A histidine on one helix of MntR, a bacterial transcriptional regulator, lies in the middle of the site considered here. Around it are small and nonpolar side chains, charges of both signs, and a nearby strand that runs into an acidic loop.

The target sequence is: MTIRESAEMYLETILVLSEKGAVRAIDIARAMNFSRPSVSVTVHNLEREHYLSISEDSTIKLEPKGLEIAERIYERHKVLSQLLESIGVSKETAAEDACKIEHDISEETFNCIKKAIKKSGLTAKAAPKASAKAKTTSTKKSK

The starting minibinder, 74 residues long, is: GIKAVLKKALAEVFSKGGSKKSRKKIERLLKRYEKDFDEAFDEDDEEDREVYDEYVEQFADFFLEKALEILKND

All structures and binding outcomes below come from computational prediction, and none has been measured.

The histidine is the target's H44, and the binder meets it with Y33 and D36 from helix 2 and F59 and F62 from helix 3. Helix 2 also pairs R28 and R32 with the target's E56 and E47. Along helix 3, Y55 covers the target's P37 and V41, and E65 forms a salt bridge with its R48. Mutations always refer to the binder, and each design is built from, and compared with, the best design so far.

F41->L + E65->F leaves predicted affinity about the same. In the binder's loop, leucine grazes the target's P37 just as phenylalanine does. F65 still lies against the target's R48 but cannot form the glutamate's salt bridge. That charge pair may be dispensable, although the two mutations could mask each other. Neither is kept.

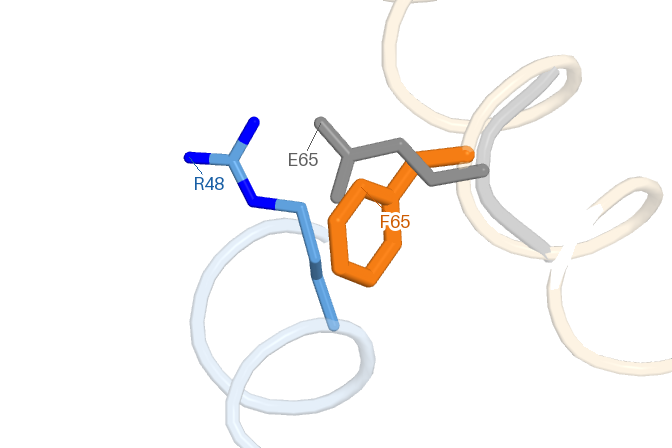
E65->F beside the target's R48, with the old side chain in gray, the new one in orange and target residues in blue. In every panel, a dashed line is a polar contact in that particular model; the text counts only contacts that most of the models share.

K35->R is computed to be favorable. The lysine in helix 2 only brushes the target's D57 and S58, whereas arginine rests against D57 and hydrogen bonds to S58 and the backbone of E56. The charge is unchanged, so the gain probably comes from the reach and extra donors of the guanidinium group. This becomes the best design so far.

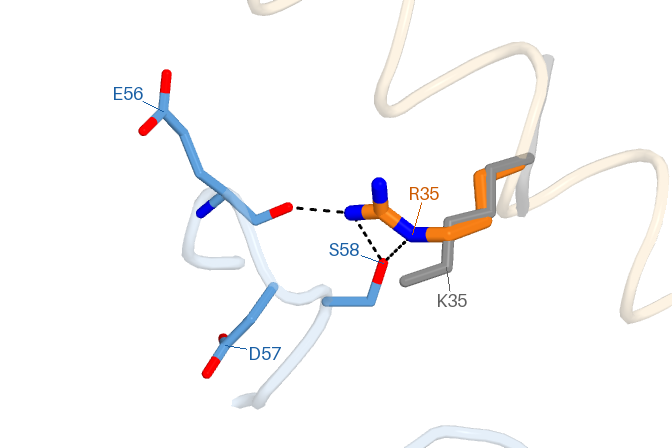
K35->R with the target's E56, D57 and S58.

With R32->Q, the design ranks about level. Glutamine stays against the target's E56 but gives up the salt bridge to E47, the hydrogen bond to H44 and the contact with I54. The binder's Y33 also loses its bond to E47, and D36 its hold on H44. Meanwhile the binder's K66 picks up a salt bridge to E47, which may offset these losses. R32 stays.

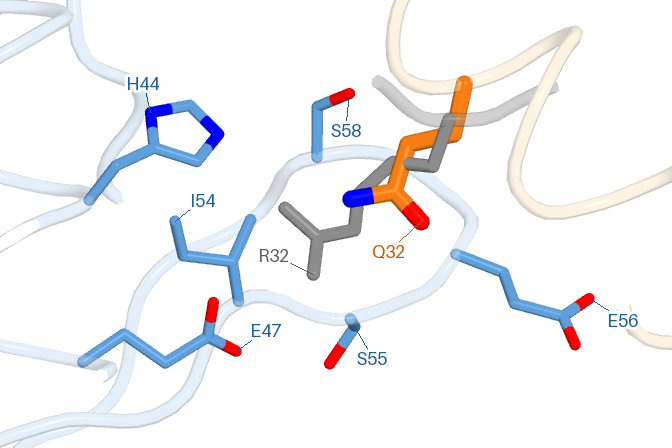
R32->Q with the target's H44, E47, I54, S55, E56 and S58.

The predicted effect of R28->S + A40->R is strongly negative, and the model can no longer place the binder reliably. Serine cannot replace R28's salt bridge to the target's E56. At binder position 40, a long cation replaces an alanine lying near the target's R36, P37 and S40, inviting crowding and repulsion. Either could be responsible, and both are dropped.

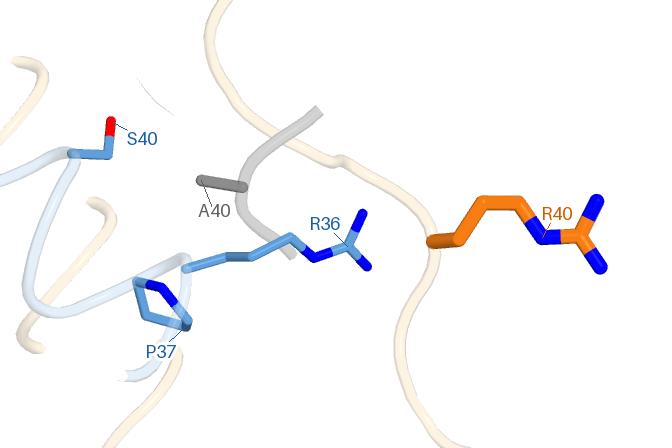
A40->R laid onto the earlier design's pose, with the target's R36, P37 and S40.

D42->E makes no real difference to predicted affinity. Both acids, on the binder's loop, only skim the target's R36, so the added length brings no salt bridge. Aspartate remains.

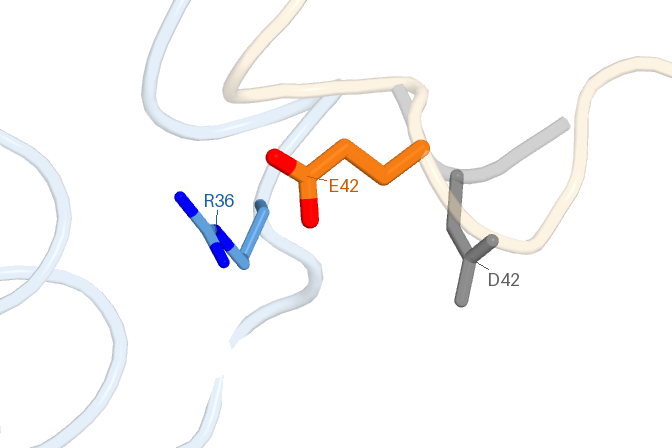
D42->E near the target's R36.

E39->V is computed to be neutral and is set aside. This helix 2 position hydrogen bonds to the target's R36 through its backbone, which valine can do as well as glutamate.

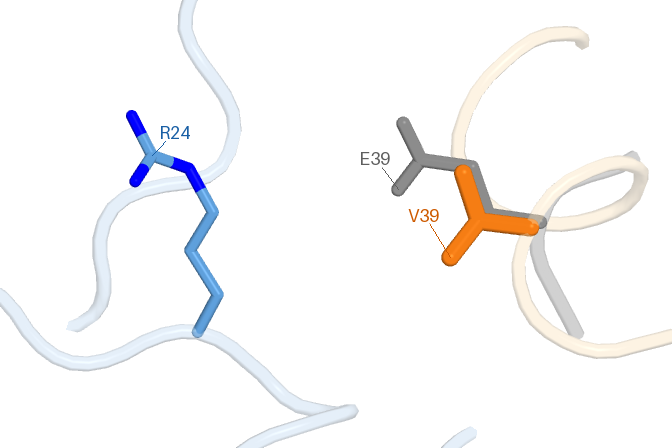
E39->V near the target's R24.

For F62->E, predicted affinity is far lower, and no dependable pose emerges. The phenylalanine spreads across the target's V41, H44, N45 and R48. Glutamate might seem a good partner for that arginine, but it likely removes a broad nonpolar contact and puts a charge where shedding water is costly. F62 is retained.

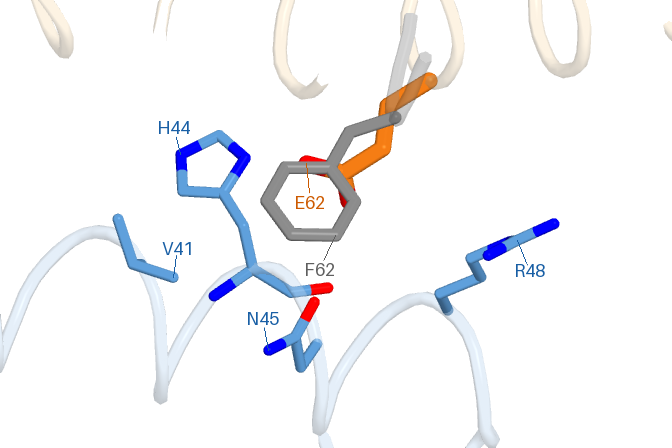
F62->E with the target's V41, H44, N45 and R48.

D42->Q leaves the ranking essentially where it is. Glutamine has the same glancing contact with the target's R36 as aspartate, suggesting that the negative charge contributes little. The mutation is not adopted.

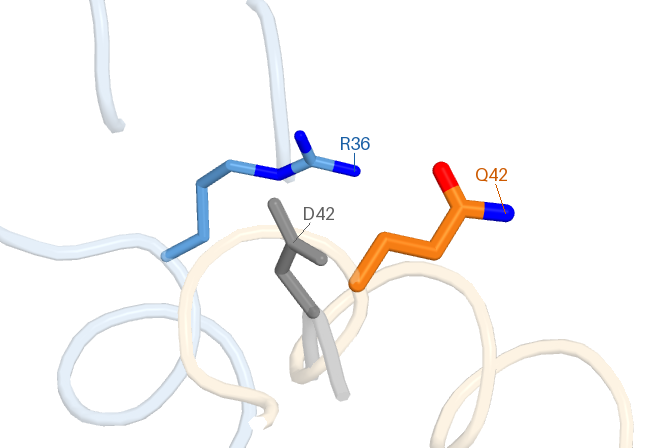
D42->Q near the target's R36.

R35->I ranks lower. Isoleucine just reaches the target's S58, and arginine's hydrogen bonds to S58 and the E56 backbone disappear along with its contact to D57. The binder's Y33 also loses its bond to the target's E47. A short, branched hydrocarbon seems ill suited to this polar stretch, so arginine stays.

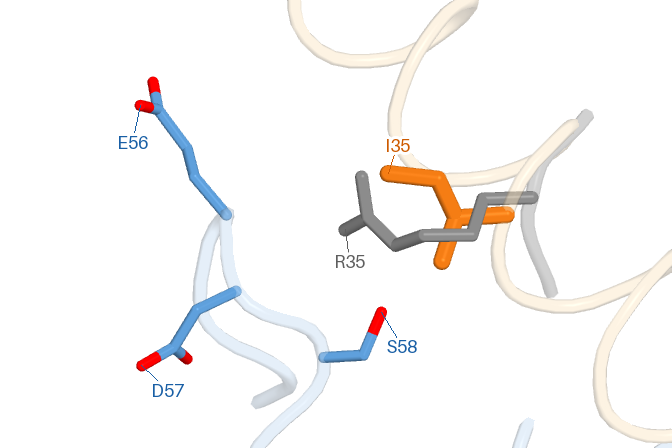
R35->I with the target's E56, D57 and S58.

F41->D is computed to be strongly unfavorable. In the best design so far the phenylalanine leans on the target's P37, while aspartate makes no lasting contact with the target. A new hydrogen bond from the binder's R32 to the backbone of the target's I54 does not rescue the design. Since leucine appears tolerated here, the loop may need a nonpolar residue. F41 is kept.

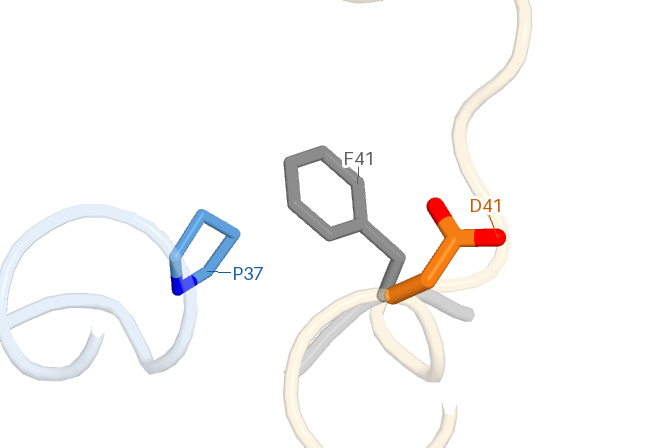
F41->D near the target's P37.

The predicted effect of Q58->H is negligible. On binder helix 3, histidine sits more fully against the target's V41 than glutamine does, yet the closer contact brings no evident benefit. Glutamine remains.

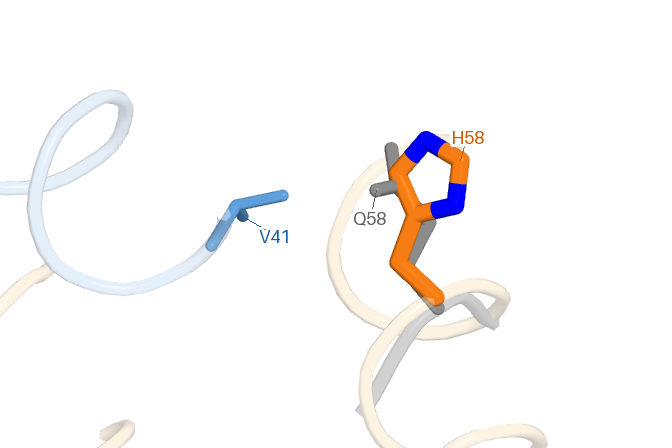
Q58->H beside the target's V41.

With E65->D + K66->Q, predicted affinity is higher. The shorter aspartate preserves the salt bridge to the target's R48 and also nestles against it. Glutamine lies along the target's E47 and hydrogen bonds to it, where lysine makes only marginal contact. Both suggest a closer fit for helix 3, but their shares of the gain cannot be separated. The pair is carried forward.

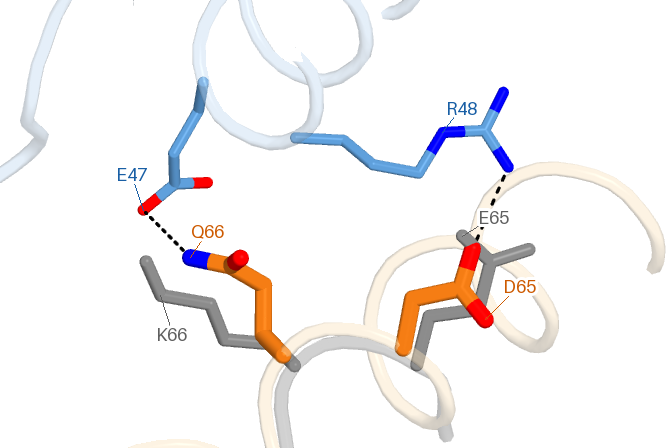
E65->D + K66->Q with the target's E47 and R48.

F59->M has a positive predicted effect. Phenylalanine touches the target's S40, V41 and H44, and methionine keeps only H44. However, the binder's Y55 now rests against the target's S40 and hydrogen bonds to it, and the binder's R32 bonds to the backbone of I54. Hydrogen bonds from the binder's Y33 to E47 and R35 to S58 are lost. A slimmer, flexible side chain may let its neighbors settle better. This is now the best design so far.

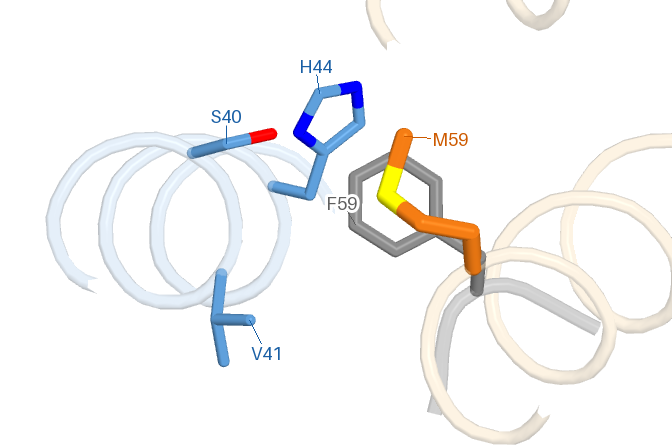
F59->M with the target's S40, V41 and H44.

R35->P + Q66->K ranks far lower. Proline loses the bond to the backbone of the target's E56 and has no persistent target contact, while K66 trades a hydrogen bond to E47 for a salt bridge. The binder's D36 lets go of H44, its R28 no longer lies against E56, and its F37 now meets the target's R36 and P37. Proline lacks an amide hydrogen and may distort helix 2, making it the likelier cause, though it is not tested alone. Both mutations are discarded.

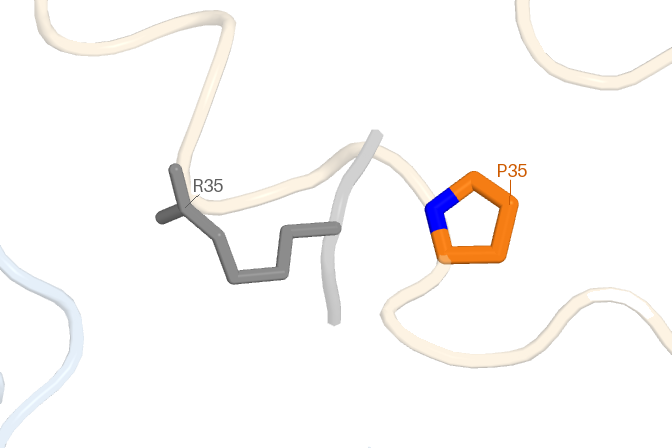
R35->P with the old binder laid onto the new pose, where no target residue is close enough to be drawn.

D42->N does not appreciably move predicted affinity. Asparagine, like the other residues tried here, stays at the fringe of the target's R36, so this position seems indifferent among acids and amides. D42 stays.

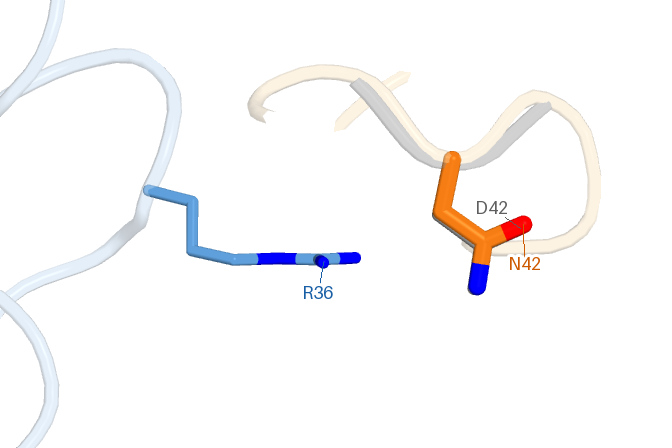
D42->N near the target's R36.

F41->V ranks about the same and is not taken up. The now faint contact with the target's P37 fades out, and the binder's R35 regains its hydrogen bond to S58. Valine and aspartate both leave P37, yet only aspartate is penalized. Lost contact therefore does not explain that penalty, and nonpolar character may instead support the binder's own structure.

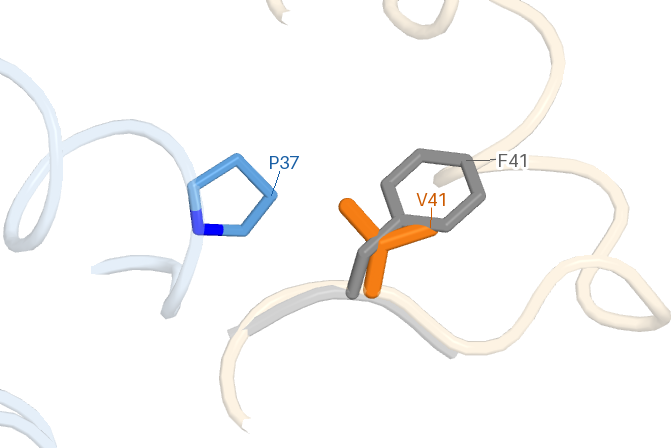
F41->V near the target's P37.

For E39->D, the predicted effect is close to nil. Glutamate by now forms a salt bridge with the target's R24, which aspartate loses while keeping the backbone hydrogen bond to R36. As with valine, the backbone bond survives and the side chain seems to matter little. E39 remains.

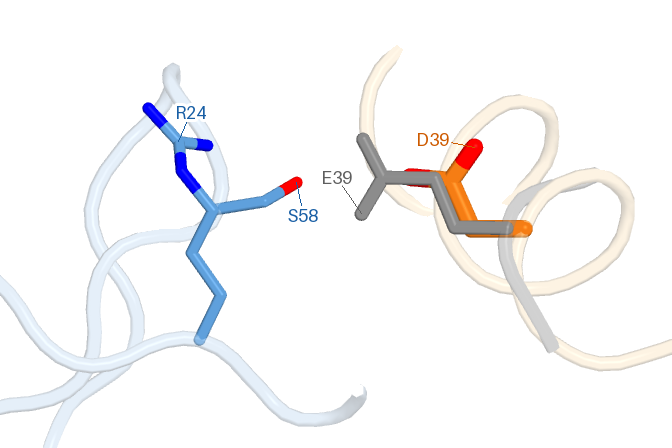
E39->D with the target's R24 and S58.

Predicted affinity is much lower with Y33->L. Tyrosine lies against the target's H44, which leucine scarcely reaches. The binder's F62 also loses the target's V41 and N45, and its A40 loses R36. The aromatic ring may both cover the histidine and brace the neighboring contacts, so tyrosine is retained.

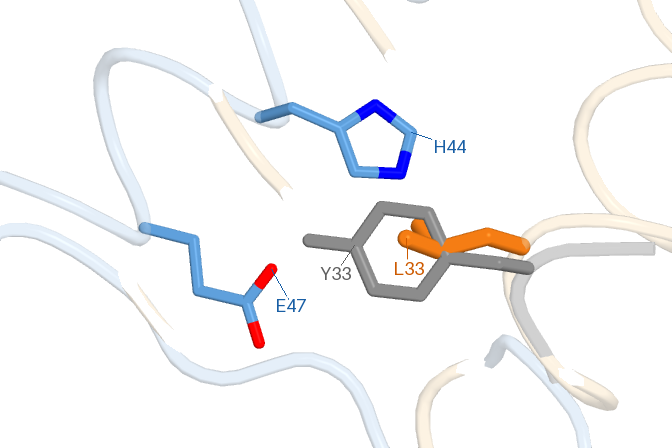
Y33->L with the target's H44 and E47.

The best design overall carries K35->R + F59->M + E65->D + K66->Q. It ranks far higher than the starting design, and its interface is predicted with confidence.

Its sequence is: GIKAVLKKALAEVFSKGGSKKSRKKIERLLKRYERDFDEAFDEDDEEDREVYDEYVEQMADFFLDQALEILKND

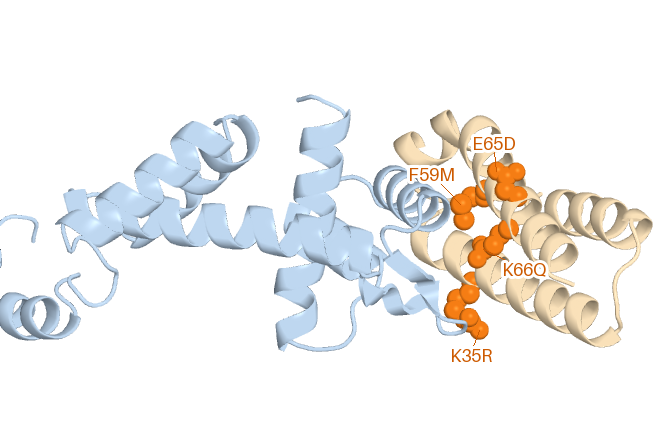
The final complex, with the target in pale blue, the binder in pale orange and the side chains that differ from the start as orange spheres.

For this target, the predictions favor a largely nonpolar cover over H44 and its helix. The binder's aromatic Y33 and F62 appear central, with flexible M59 preferred to phenylalanine. The binder's D36 adds hydrogen bonds to the target's H44 and S58, and Y55 spans the target's P37, S40 and V41, although neither is varied here.

Around this center, the predictions favor well-placed polar groups. Arginine at binder position 35 reaches the backbone of the target's E56, and D65 with Q66, supported only as a pair, meets the target's R48 and E47. The binder's R28 and R32 complement the target's acids, though R32 can give way to glutamine when K66 is present. Binder positions 39, 42 and 58 tolerate the substitutions tried, and position 41 accepts nonpolar residues of different sizes.

The predictions argue against an acid at binder position 41 or 62, leucine in place of Y33, and isoleucine or probably proline at 35. They also disfavor removing R28 while placing arginine at binder position 40, next to the target's R36.